The binder covered a patch of strands and adjoining loops on a bacterial protein, the putative auto-transporter adhesin head GIN domain-containing protein. Isoleucine and leucine side chains lay there among glycines, serines and threonines, with lysine and arginine adding positive charge.

Target sequence: MRKFLLACMATAMAASSLFAAEPIDNSVRKYEIAVNDFTALKVVEGVTVEYRASADSAGFARFTTTPEMASLLMFSNNKQTLEIQLSTDGINHTGLPLVTVYSRFLTKVENSGDSLVRVATVEPTPSFRARLIGNGQISIRNIDTNYLDASLETGNGVMAISGSAAKAKYSLIGTGSIQAEEVTAVDVKCSMLGTGYVQCAPTAELTVSGASSGKVYYKGSPKIKNRSIGVKVLAIEENQPD

Starting minibinder, 70 residues: MEKRFDNYDEFFEFLEEKKDYLEKNKFKIIVSVLDDGSIEIFLISESGKKYLLKLFEEGGTIILKIDELP

In silico complex, binder last:
Amino acid sequence: MRKFLLACMATAMAASSLFAAEPIDNSVRKYEIAVNDFTALKVVEGVTVEYRASADSAGFARFTTTPEMASLLMFSNNKQTLEIQLSTDGINHTGLPLVTVYSRFLTKVENSGDSLVRVATVEPTPSFRARLIGNGQISIRNIDTNYLDASLETGNGVMAISGSAAKAKYSLIGTGSIQAEEVTAVDVKCSMLGTGYVQCAPTAELTVSGASSGKVYYKGSPKIKNRSIGVKVLAIEENQPD
Amino acid sequence: MEKRFDNYDEFFEFLEEKKDYLEKNKFKIIVSVLDDGSIEIFLISESGKKYLLKLFEEGGTIILKIDELP
Repeated sequence: MRKFLLACMATAMAASSLFAAEPIDNSVRKYEIAVNDFTALKVVEGVTVEYRASADSAGFARFTTTPEMASLLMFSNNKQTLEIQLSTDGINHTGLPLVTVYSRFLTKVENSGDSLVRVATVEPTPSFRARLIGNGQISIRNIDTNYLDASLETGNGVMAISGSAAKAKYSLIGTGSIQAEEVTAVDVKCSMLGTGYVQCAPTAELTVSGASSGKVYYKGSPKIKNRSIGVKVLAIEENQPD
Repeated sequence: MEKRFDNYDEFFEFLEEKKDYLEKNKFKIIVSVLDDGSIEIFLISESGKKYLLKLFEEGGTIILKIDELP
């Protein structure tokens, strides 16, 4: 033990440099997994995932990690829904890689893990559904849709969205936030339960419902219909979320 | 009293149906989110009428329990 503390020096690099009698390959590798094309992405455990729209790479997942870490990732595709989850050994593991996945079109993203799911590029669609459950994050850049339906369902998670929609519906249940002040939408409906907040950018109409000690912050000069019990509706220029 | 909903949208519709009553009677609302994800809504009217609402999920169903407090 003592003499190999110096040999172990004890570094992972030193272990590979010791030239032990048997080579052991724990090196990082690039993986490309055929997952087939999909229109919905579901991330169940704490895996950080990036989605990109791509015709050339559609139906692939790419990541760079060790073979041990790669074995913890589980992919399944059922009826155009790609589900990414962890094996039981991986559920509390640290050091998991960023997984990048590609499809032609995405109409739905769901994250019930505690990590980030990022939609980095996305093609226009007639509708788009984003669902965050718990304490993780969803980030969506440059959505372009007729109907955006974004929900945070319990927990302290954060959803951040940019782009444009004709109609947007934001449902916030819990203590987290939906940060959609960079989504220009004609009509916005917010439904709130709990103590969190929504930021939005309605150009024509903002309707607020629910029962909440939370807040809705808006950009623009919409017609406001506050049908809620307790929700404060505040202009962003004069107010900031804490 | 107990009410059940298939999803949160049905619950929000239920709340909208009660909005005029709650506003007419000037209820204050206090909302607490508990560690297990359940939500408590405490309603106190100007006349002192009090309700405790507890909202939680059980087996995919949204359950609302309503108790009138003394």

The binder met this surface with its first helix and its second and third strands. Its F11, F12, I39 and I41 gathered around target L193, while other side chains reached the loops containing target G174, G194, A211 and I229. All structures and binding effects described here were computed and would need confirming by experiment. Each trial altered the baseline, the best design up to that point.

## Trial 1: Position 15

The change was L to K at position 15, in the first helix, where the leucine rested against target G210 and A211. Predicted binding deteriorated versus the baseline, and L15 stayed. The variant could not be placed reliably on the target, so its contacts were unknown. A charged lysine was probably a poor match for a spot offering no opposite charge.

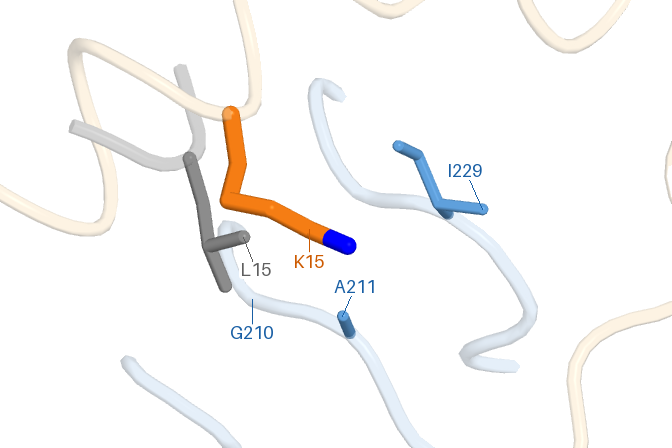
L to K at position 15 near target G210, A211 and I229, with the old side chain gray, the new one orange and target residues blue. Throughout, dashed lines are the polar contacts of just the one model drawn; the discussion ignores those that don't recur across predictions.

## Trial 2: Position 41

In the third strand, I to Y at position 41 replaced a side chain that touched target L193. The change greatly strengthened predicted binding and entered the baseline.

Y41 lay against target A211 and hydrogen-bonded to its backbone. Elsewhere, binder Y8 gained contact with target L193, and binder V31 with T195 and S213, while binder D9 lost its salt bridge to K169 and binder F12 left M192. Tyrosine's length and hydroxyl likely let it reach a backbone group that isoleucine could not engage.

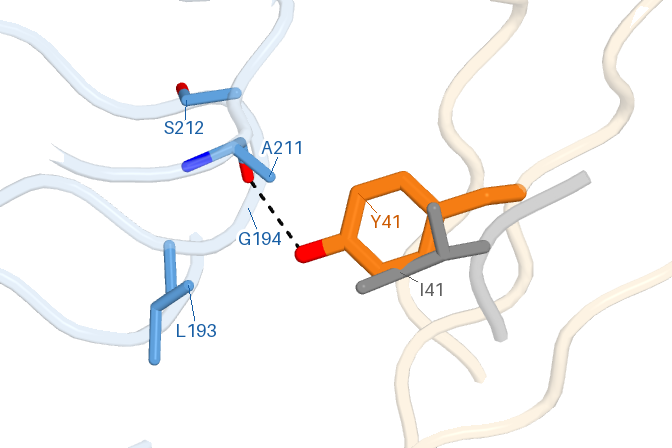
I to Y at position 41, with target L193, G194, A211 and S212.

## Trial 3: Positions 29 and 31

The second strand received I to D at position 29 and V to H at position 31. I29 had grazed target I229 and G230, and V31 had sat against target G194, T195, S212 and S213. With both introduced, the complex was predicted to be far weaker, and the pair was dropped. No dependable bound structure emerged. Burying polar groups may have been costly, but neither change could be singled out.

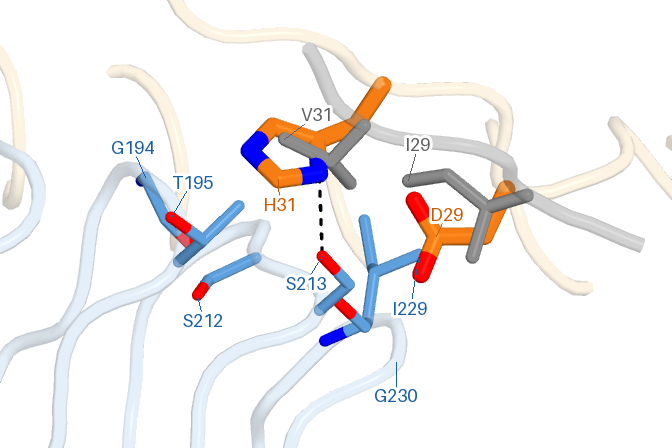
I to D at position 29 and V to H at position 31, with target G194, T195, S212, S213, I229 and G230.

## Trial 4: Position 22

Binder L22, in the first helix, leaned on target I229. Following L to M at position 22, the target was expected to be bound about as well as by the baseline, so leucine remained. Methionine touched the same residue, suggesting that one nonpolar chain simply stood in for another.

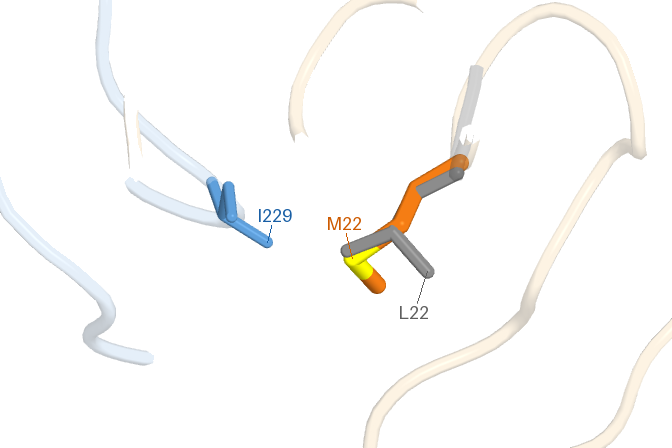
L to M at position 22, beside target I229.

## Trial 5: Position 35

D to E at position 35 lengthened a loop residue that had no lasting contact with the target. The variant's computed affinity came out roughly even with the baseline, and D35 was kept. Glutamate found no stable partner either, as seemed reasonable for a conservative change away from the interface.

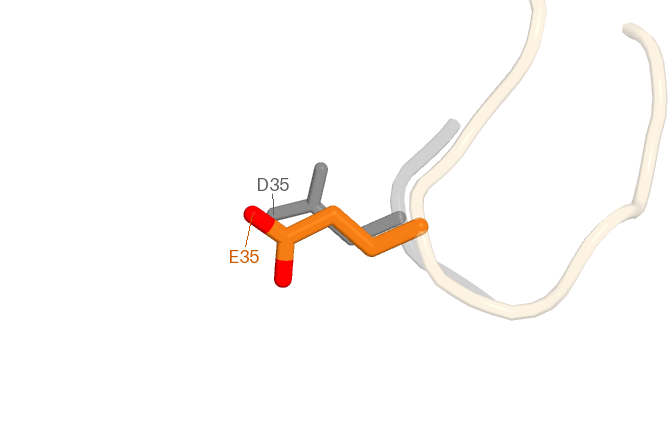
D to E at position 35, with no target residue near enough to draw.

## Trial 6: Position 16

E to Y at position 16 replaced a helix residue that only brushed target R227. Modelled binding deteriorated versus the baseline, and the change was discarded.

Y16 settled against R227, binder D9 and E13 formed salt bridges with target K189 and R227 respectively, and binder F12 met S209. However, binder F11 lost target L193, and binder L15 lost G210 and A211. The ring may have shifted the helix, trading nonpolar packing for less useful contacts.

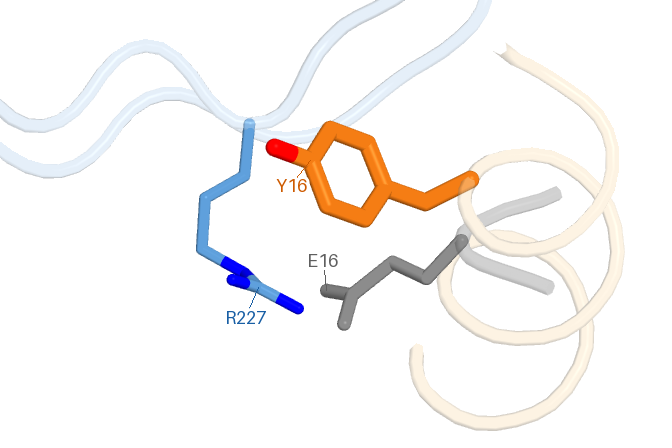
E to Y at position 16, beside target R227.

## Trial 7: Position 22

L to Y at position 22 put an aromatic ring where leucine touched target I229. This strengthened predicted binding and was carried forward. Y22 kept the I229 contact, while binder E16 closed in on target R227 and binder K19 lost touch with I229. Since methionine had made little difference, the ring's broader face plausibly covered the isoleucine better, though the contacts alone did not establish that.

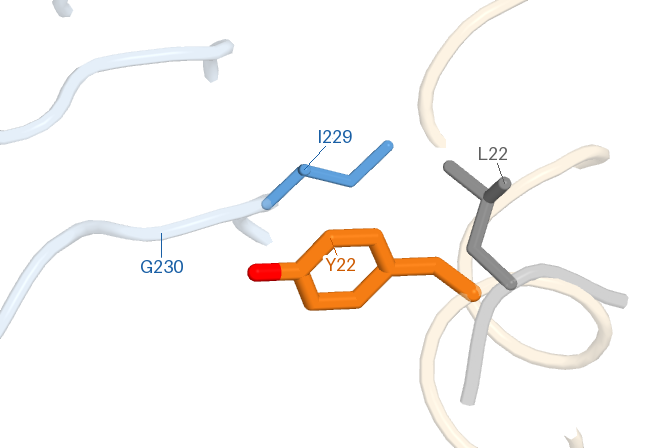
L to Y at position 22, with target I229 and G230.

## Trial 8: Positions 31 and 41

V to I at position 31 came with Y to A at position 41. V31 had touched target G194, T195, S212 and S213, and Y41 had hydrogen-bonded to the target backbone at A211. When the pair was introduced, the modelled complex was much weaker, and the baseline stood.

I31 touched target G194, A211 and S212, while A41 made no persistent contact. Binder L15 also lost target A211, and binder I39 lost G194. Removing the tyrosine was a plausible cause, but this trial could not separate the changes.

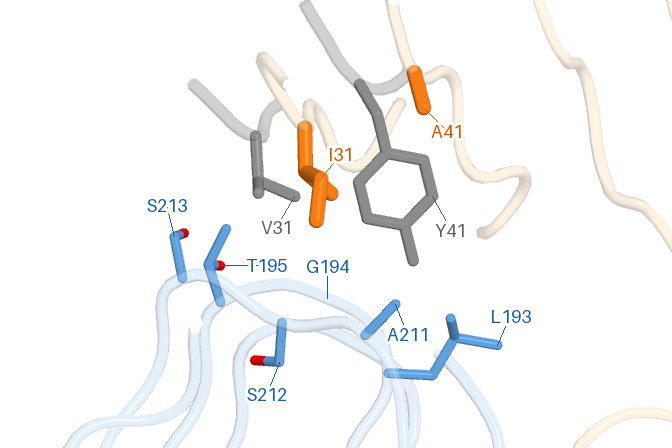
V to I at position 31 and Y to A at position 41, with target L193 to T195 and A211 to S213.

## Trial 9: Position 33

Binder V33, in the second strand, nestled against target G174, T175 and G194. Following V to T at position 33, the target was predicted to be bound less well than by the baseline, so valine stayed. T33 retained only T175. The two side chains are similar in shape, so swapping a methyl for a hydroxyl probably cost nonpolar contact with the glycines.

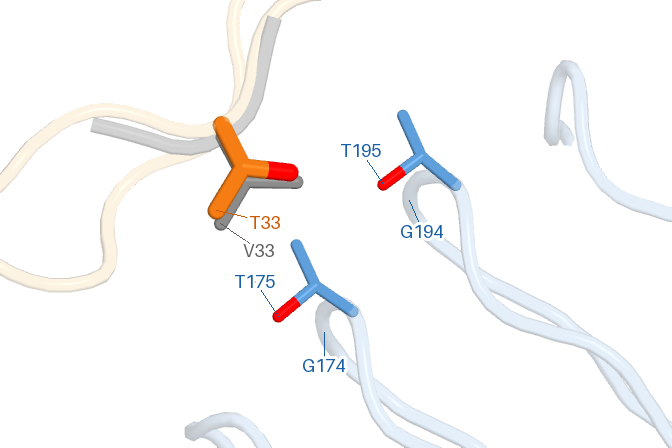
V to T at position 33, with target G174, T175, G194 and T195.

## Trial 10: Position 41

Y to V at position 41 replaced the tyrosine that lay against target A211 and bonded to its backbone. Predicted affinity came out far behind the baseline, and Y41 was retained. The variant had no trustworthy placement to inspect. Still, this lone change agreed with the isoleucine and alanine versions: shorter aliphatic residues apparently could not supply the tyrosine's reach or hydrogen bond.

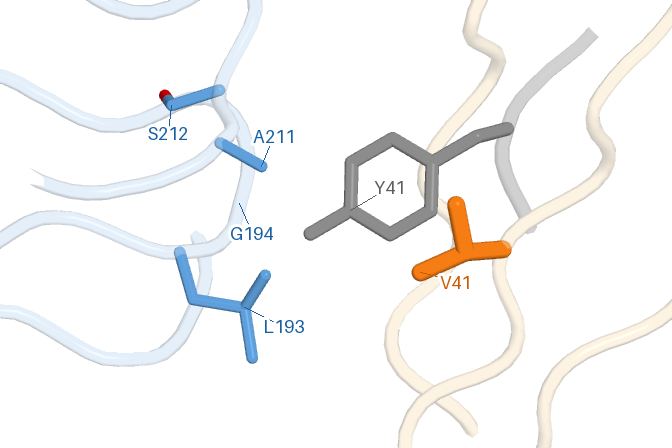
Y to V at position 41, with target L193, G194, A211 and S212.

## Trial 11: Position 19

K to Y at position 19 changed a helix residue that touched target R227 and hydrogen-bonded to the backbone of target S228. Computed binding improved, and the variant became the baseline.

Y19 lay against both residues without that hydrogen bond, and binder E16 and D20 gained salt bridges to R227. Removing a positive charge beside the arginine may have helped it pair with the acids, while the ring supplied a packing surface.

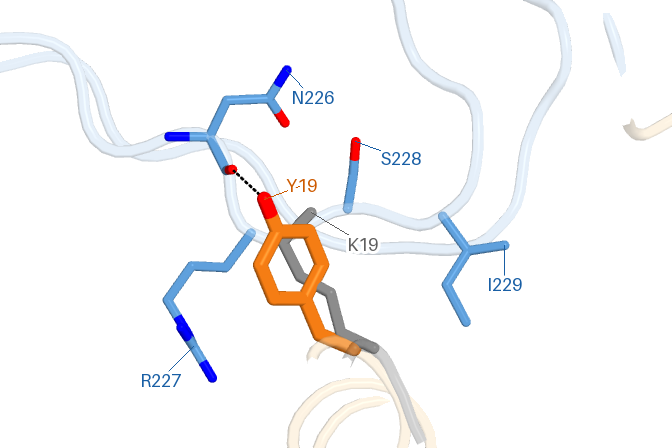
K to Y at position 19, with target N226, R227, S228 and I229.

## Trial 12: Positions 11 and 16

The first helix received F to L at position 11 and E to D at position 16. F11 had touched target L193, and E16 had lain against target R227 in a salt bridge. Together the changes strengthened predicted binding, and both were adopted.

L11 still touched L193, while D16 kept the salt bridge and added a backbone hydrogen bond to R227. Smaller side chains with similar chemistry may have seated the helix better, but their separate contributions were unknown.

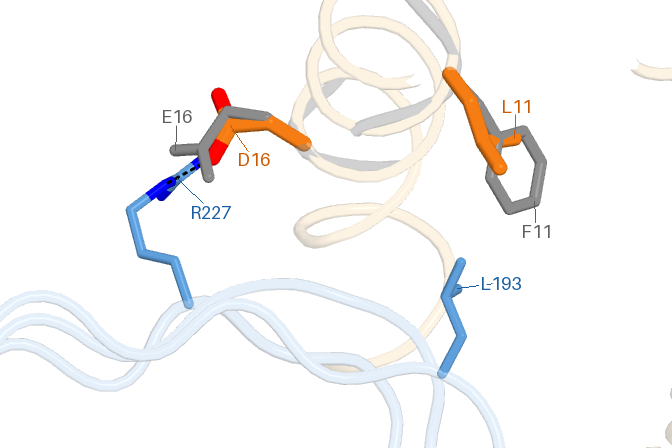
F to L at position 11 and E to D at position 16, with target L193 and R227.

## Trial 13: Position 22

Y to G at position 22 removed the side chain resting on target I229. With glycine introduced, the predicted complex was far weaker, and Y22 stayed.

G22 had no sustained target contact. Binder Y19 picked up I229, binder D16 exchanged its bonds to target R227 for a hydrogen bond to S209, and binder L15 lost A211. The missing ring likely let the interface rearrange, and glycine may also have loosened the helix.

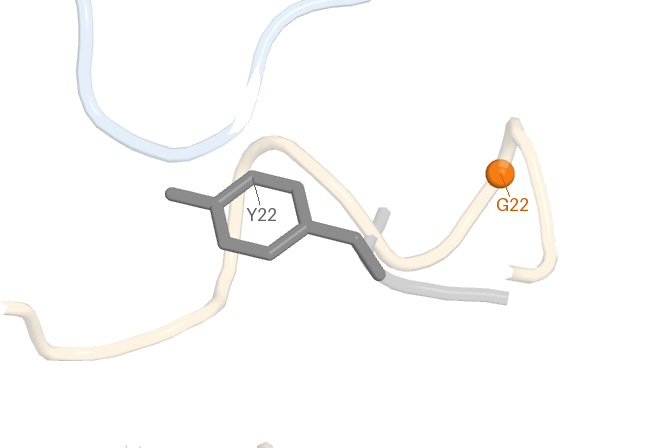
Y to G at position 22, with the old binder overlaid on the new pose and no target residue near enough to draw.

## Trial 14: Position 29

Binder I29, in the second strand, made only glancing contact with target I229 and G230. Following I to W at position 29, the target was expected to be bound far less well than by the baseline, and the change was rejected.

W29 pressed against target S212, S213, I229 and G230, and binder F12 gained M192. These added contacts did not explain the result, although the bulky ring may have introduced strain.

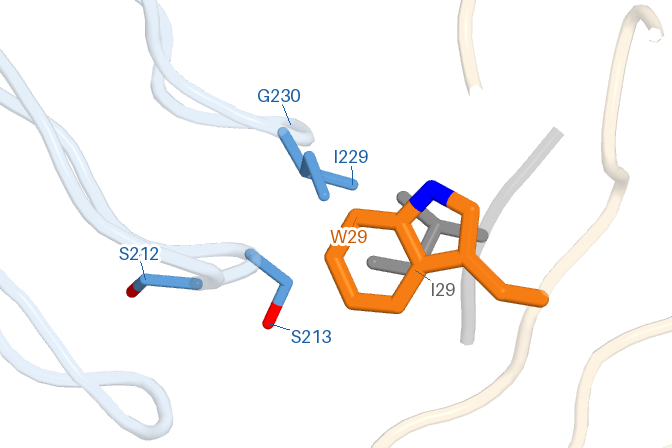
I to W at position 29, with target S212, S213, I229 and G230.

## Trial 15: Positions 20 and 39

D to W at position 20, in the helix, accompanied I to W at position 39, in the third strand. D20 had formed a salt bridge with target R227, and I39 had touched target L193 and G194. Computed affinity came out far behind the baseline, and neither change was kept.

W20 found no stable partner, and W39 touched target G174, T175 and G194 but not L193. Binder D16 also lost its salt bridge to R227, binder L15 lost A211, and binder Y19 lost S228. Lost charge pairing, crowding by W39, or both could have been responsible.

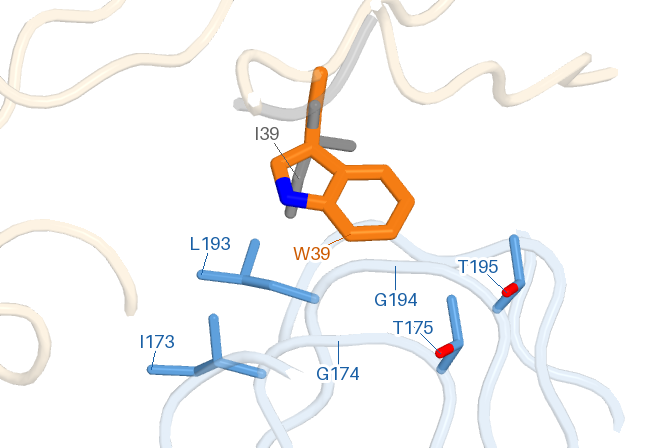
I to W at position 39, with target I173 to T175 and L193 to T195.

## The final design and the target's preferences

The best design was the baseline from trial 12: MEKRFDNYDELFEFLDEKYDYYEKNKFKIIVSVLDDGSIEYFLISESGKKYLLKLFEEGGTIILKIDELP

It carried F to L at position 11, E to D at position 16, K to Y at position 19, L to Y at position 22 and I to Y at position 41. Its interface was modelled with confidence, and its predicted binding was far better than the starting design's.

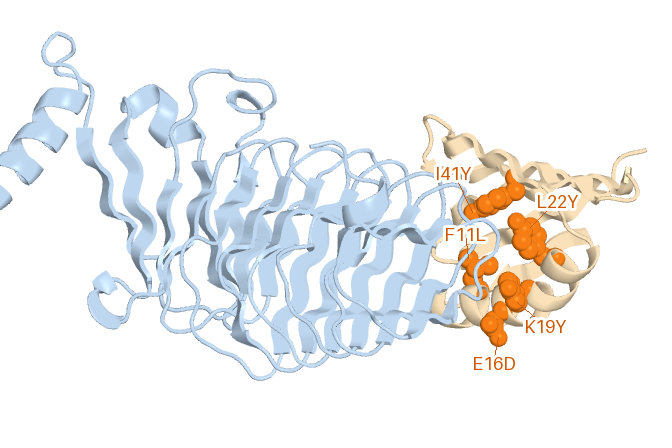
The whole final complex, with the target pale blue, the binder pale orange and side chains that differ from the start as orange spheres.

The predictions favored nonpolar cover for target L193, supplied by binder Y8, L11, F12, I39 and L55, although Y8, F12 and L55 were never varied. Against the target's glycine-containing loops, they favored binder L15 and V33 over the more polar alternatives tried. Binder V31 also lay there but was never changed alone. The largest predicted gain came from tyrosine at binder position 41, which reached the backbone of target A211. Along target R227 to I229, the preferred arrangement was tyrosines at binder positions 19 and 22, with acids at 16 and 20 pairing with the arginine.

The predictions disfavored short aliphatic side chains at binder position 41, glycine at 22, lysine at 15, threonine at 33, and large rings at 16 or 29. Polar residues at 29 and 31 and tryptophans at 20 and 39 fared poorly as pairs. Aromatic rings helped at particular sites, but touching more of the target did not by itself improve predicted binding.